The patch this binder covered on pyridoxamine 5'-phosphate oxidase from Pseudonocardiaceae had two parts. One was a set of strands and loops offering greasy side chains and exposed backbone. Beside it lay a helical stretch where hydrophobic residues mingled with polar and charged ones.

The target sequence: MSSADRMAFLAEVRVGLIAITRPERAPLAVPIWYDYEPGGDVLVMMGIGSLKDRLLREAGRFSLCVQQGEVPYKYVTAEGPVVAFEEGPSFERTAAIAARYLPREQAERFVSQIPSEGQVIVRMRPEKWLSTDYSGVDLGG

The starting design, a minibinder of 73 residues in three helices: HSFEGMTAAEFIDEVARLHPDEPELKEALELLQKAYGRLVALEASGKGSSAEAKRERRIIRNLIIFLINYLYY

Every structure and every change in binding here came from computation, not experiment. A script chose the swaps, and each mutant was built from and compared with the working design, the best one up to that point. Swaps always refer to binder residues.

The first mutant combined F66->I and N69->Q in helix 3. F66 had nestled among the target's W33, M45, F110 and I114, while N69 hydrogen-bonded to the target's K52 and P31 backbone. This mutant was predicted to lose affinity. Q69 kept both bonds and added contact with V30, but I66 reached only W33 and F110, and the binder's N62 and I65 each lost a contact. Isoleucine may have underfilled the hydrophobic site, though the two swaps could not be separated.

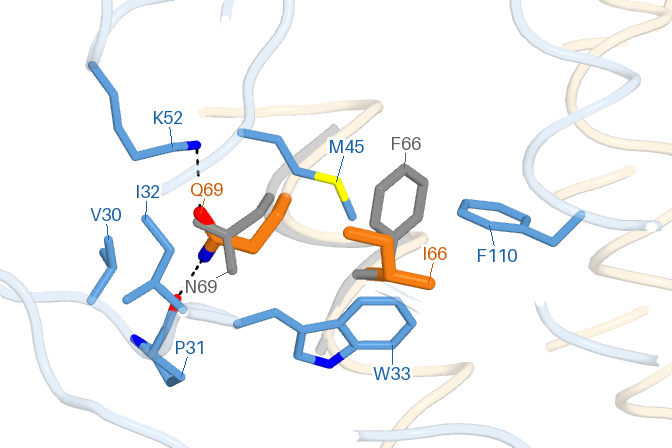
F66->I and N69->Q beside target residues including P31, W33, K52 and F110, with old side chains gray, new ones orange and the target's residues blue. These views use one predicted model apiece and draw its polar contacts as dashes; the description keeps to bonds found in a majority of the models.

Y70->K replaced a helix 3 tyrosine that only grazed the target's I114 and Q119. Going by the prediction, it probably bound about as strongly. The lysine still brushed Q119, and there seemed to be little contact to lose at this stage. The starting design stayed in place.

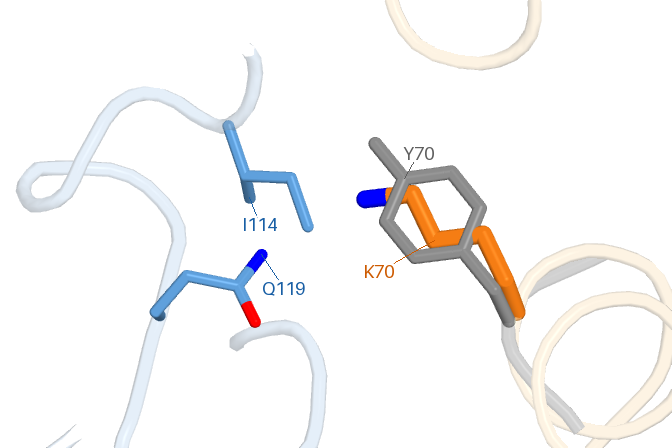
Y70->K with the target's I114 and Q119.

N62->L came with N69->D. N62 had rested against the target's W33 and Y101 and made hydrogen bonds with both, and N69 had bonded to P31 and K52. By the model's reckoning, this was a far weaker binder, and it could not be placed reliably on the target. Neither leucine nor charged aspartate can donate a side-chain hydrogen bond, so two polar anchors were probably compromised at once.

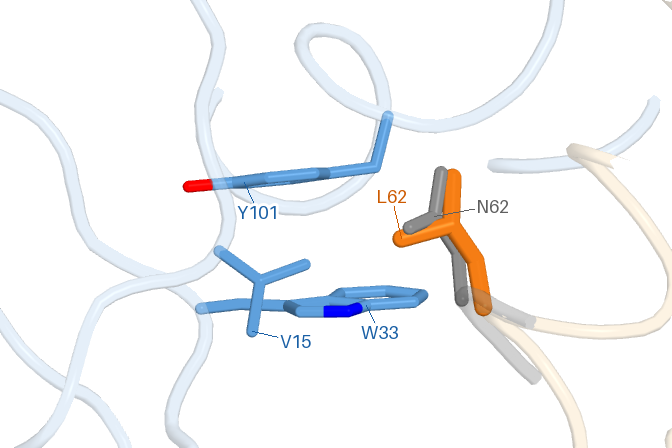
N62->L with the target's V15, W33 and Y101.

Next were K34->E, at a helix 2 position with no lasting target contact, and F66->W, at the ring lying among the target's W33, M45, F110 and I114. The computed call was that binding went up. E34 formed a salt bridge with the target's R109, W66 kept all its predecessor's partners except M45, and the binder's L31 gained contact with R109 and F110. Complementary charge, the broader ring or both could have helped. This became the working design.

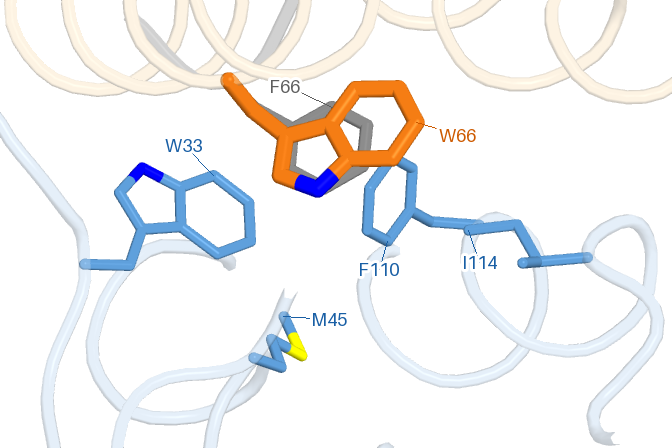
F66->W with the target's W33, M45, F110 and I114.

R38->L removed a helix 2 arginine that just skimmed the target's Q106. In the model, this mutant engaged the target far less strongly than the working design, and no dependable pose emerged. So faint a contact did not explain so large a drop.

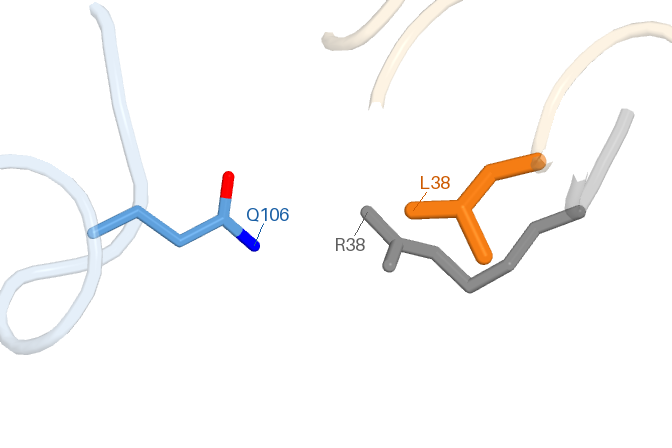
R38->L near the target's Q106, with the mutant laid onto the earlier design's pose.

K26->R, E27->M and I68->R arrived together. Of the old residues, only E27 in helix 2 had held the target, lying against R109 and Q113 and forming a salt bridge with R109. The mutant was predicted to gain affinity. M27 gave up the salt bridge but touched F110 as well as R109 and Q113, while neither new arginine found a steady partner. Elsewhere, the binder's E24 met I114, I65 reached I32 and N69 regained its bond to K52, though L31 lost R109 and W66 lost I114. Methionine may have suited the greasy surface around F110, but no swap was tested alone. All three joined the working design.

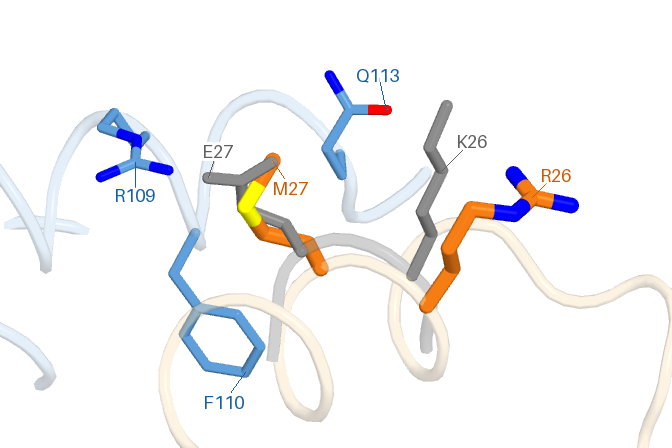
E27->M and K26->R with the target's R109, F110 and Q113.

L63->A shortened a helix 3 leucine that leaned on the target's L102. The prediction was that it probably bound much less strongly. Alanine made no steady contact, which suggested that this spot needed a hydrophobic side chain long enough to reach across.

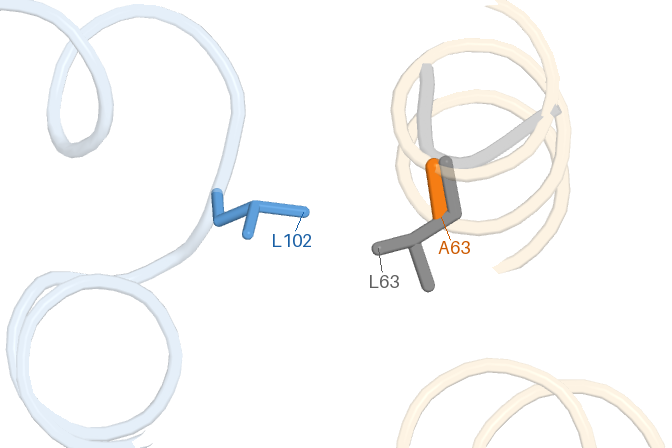
L63->A with the target's L102.

I65->K, Y72->H and Y73->R changed the binder's C-terminal end. I65 had sat against the target's V15, P31 and I32, and Y72 had brushed L51. Y73 had covered L28 and V30 while its backbone hydrogen-bonded to L51 and K52. The model rated this a far weaker binder and found no trustworthy pose. Putting two positive charges on hydrophobic surface, one near the target's own K52, was a plausible cause, though the blame could not be divided.

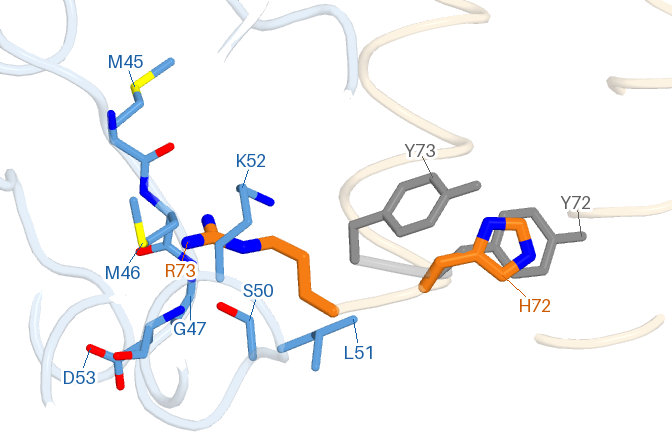
Y73->R and Y72->H near the target's M45, S50, L51 and K52, with the mutant laid onto the earlier design's pose.

E24->T replaced a helix 2 glutamate that lay against the target's I114. Here the computed verdict was that binding rose. T24 had no steady contact, but the whole binder shifted. M27 left R109, F110 and Q113, and helix 1 moved in, with A9 meeting Q106 and I12 meeting L102 and Q106. Removing a charge from beside a hydrophobic residue may have allowed a better seating, with the benefit arising far from the swap. T24 was carried forward in the working design.

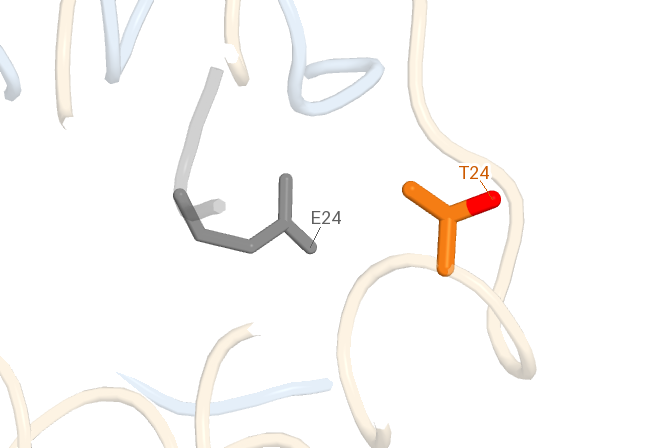
E24->T with the old binder laid onto the new pose and no target residue close enough to draw.

N69->D was then tried alone, at the asparagine bonded to the target's K52 and P31 backbone. It was predicted to lose a great deal of affinity. D69 made a salt bridge with K52, but the P31 bond vanished and the binder's I65 lost I32. Asparagine can donate a hydrogen bond to a backbone carbonyl, whereas aspartate faces it with another oxygen. The salt bridge apparently could not make up for that.

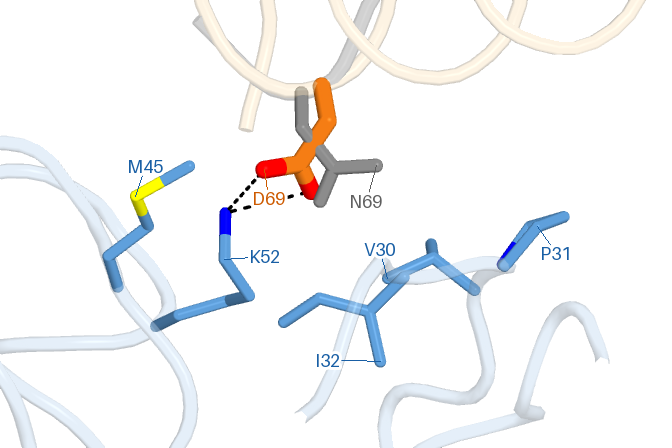
N69->D with the target's V30, P31, I32, M45 and K52.

E56->N changed a helix 3 residue with no lasting hold on the target. As modelled, it probably bound about as strongly. N56 made no steady contact either, so the charge here seemed to matter little. The working design kept E56.

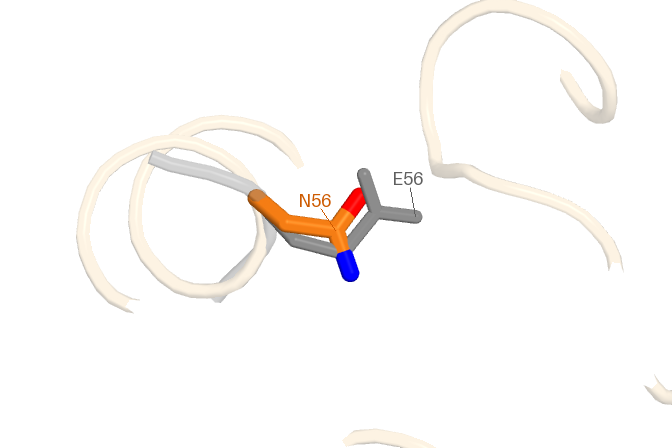
E56->N, with no target residue near enough to draw.

Y70->N removed the tyrosine that by now rested on the target's I114. By the model's estimate, this was a much weaker binder. N70 found no steady partner, and the binder's P20, I65 and N69 lost their links to Q113, I32 and K52, respectively. Lysine had been tolerated earlier, perhaps because the position was then less engaged, or because its long carbon chain could stand in for a ring better than short, polar asparagine.

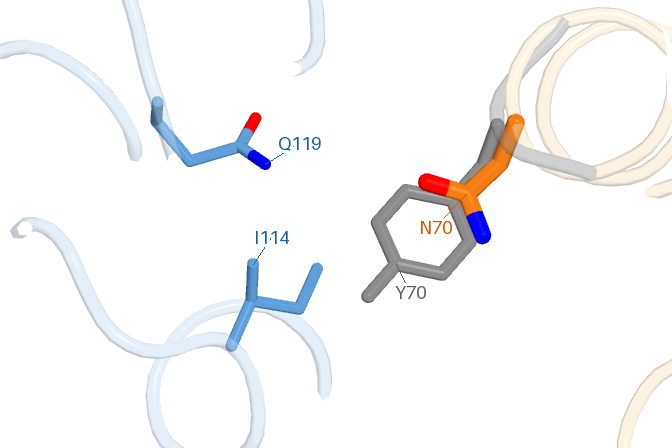
Y70->N with the target's I114 and Q119.

A28->G and S45->A, at helix 2 positions without steady contacts, were combined with N69->D at the link to the target's P31 and K52. The predicted call was that binding fell. G28 grazed F110, A45 stayed out of contact, and D69 only brushed V30, P31 and K52. The binder's T24 and M27 gained contacts, but A9 and I12 lost theirs. The missing N69 bonds were the likeliest cause, although the drop was smaller than with that swap alone.

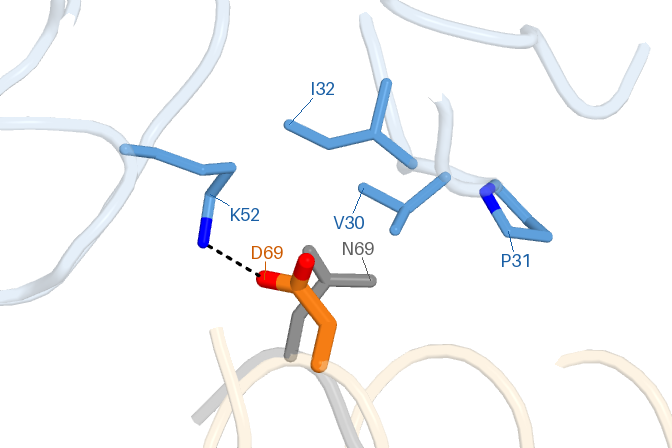
N69->D with the target's V30, P31, I32 and K52.

S49->D in a loop and A51->P in helix 3, both at positions free of steady contacts, accompanied Y70->N, at the ring touching the target's I114. In the prediction, this mutant engaged the target less strongly than the working design. None of the new residues held the target. The pose shifted, bringing the binder's T24 and M27 onto F110 and taking A9 and I12 away. That fit a role for Y70, though it was unclear why the loss was milder than with Y70->N alone.

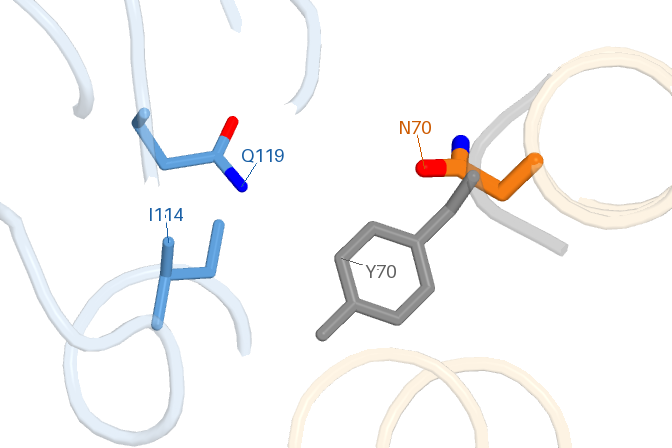
Y70->N beside the target's I114 and Q119.

H1->S at the N-terminus and A28->G, neither replacing a steady contact, came with N69->D, where asparagine bonded to the target's P31 and K52. This mutant was expected to lose affinity. S1 had no partner, G28 skimmed F110, and D69 made only glancing contacts. Again T24 and M27 gained ground as A9 and I12 let go, much as in the mutant containing S45->A, which pointed to the swaps the two shared.

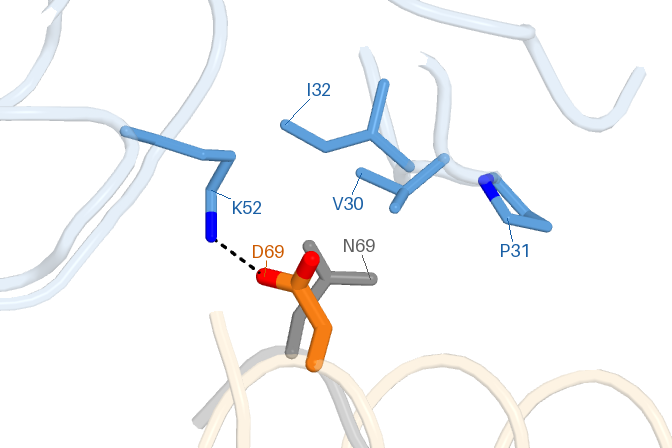
N69->D beside the target's V30, P31, I32 and K52.

N69->D and Y70->N together changed neighbors that had held the target's P31, K52 and I114. According to the model, the pair probably bound far less strongly. D69 merely grazed its surroundings, N70 had no steady contact, and a shifted pose cost A9 and I12 their partners. Each swap had fared badly alone, and neither rescued the other.

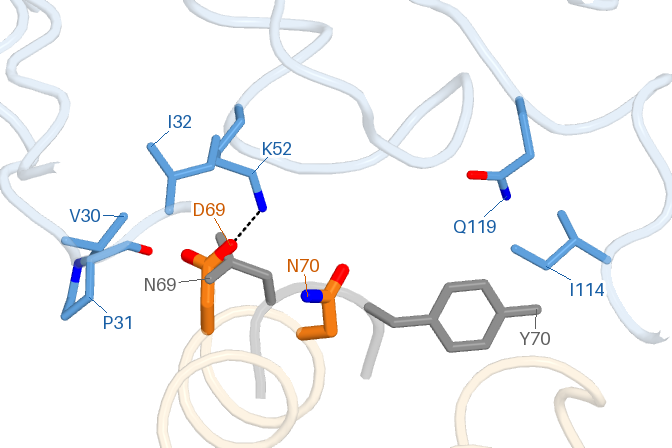
N69->D and Y70->N with the target's V30, P31, I32, K52, I114 and Q119.

Y36->H, at a helix 2 position with no lasting contact, was paired with N69->D at the asparagine bridging the target's P31 and K52. The model judged this a weaker binder than the working design. H36 stayed off the target and D69 made only faint contacts. The pose moved, with T24 and M27 gaining partners and A9 and I12 losing them. Once more, the lost asparagine bonds were the probable reason.

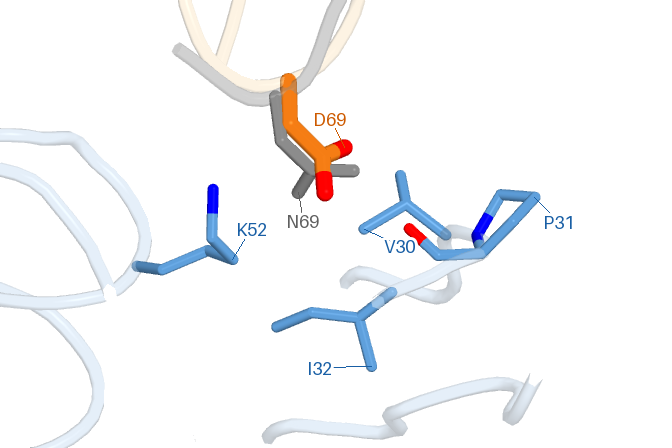
N69->D near the target's V30, P31, I32 and K52.

The best design overall was the one reached with E24->T, which also carried K26->R, E27->M, K34->E, F66->W and I68->R. It was predicted to bind far better than the start, with a confidently modelled interface.

Its sequence: HSFEGMTAAEFIDEVARLHPDEPTLRMALELLQEAYGRLVALEASGKGSSAEAKRERRIIRNLIIWLRNYLYY

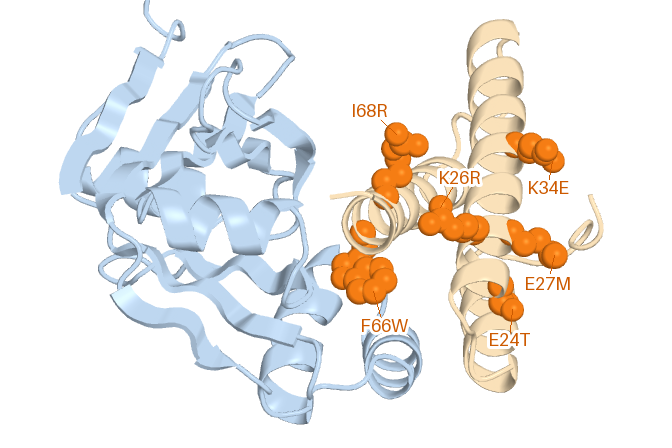
The whole final complex, with the target pale blue, the binder pale orange and side chains that differ from the start shown as orange spheres.

For this target, the predictions favored a binder anchored by helix 3 and its tail. The hydrophobic positions were I59 against the target's P103, L63 against L102, and I65 against V15, P31 and I32. A large aromatic at 66 faced W33, F110 and I114, with Y70 also on I114 and Y73 on V30. Among these sat two neutral amides, N62 bonding to W33 and Y101 and N69 to P31 and K52, while the Y73 backbone held L51 and K52.

On the target's helical side, the favored pose used small A9 and A16 and hydrophobic I12 from helix 1. The binder's D13 paired with R109, and H19 and P20 met Q113. Threonine was preferred to glutamate at 24, though it made no steady contact itself.

The predictions argued against aspartate at 69, even with a lysine nearby, and against alanine at 63, asparagine at 70 and, for unclear reasons, leucine at 38. Less certainly, since those swaps came in groups, they also disfavored leucine at 62, a smaller side chain at 66 and positive charge at 65 and 73.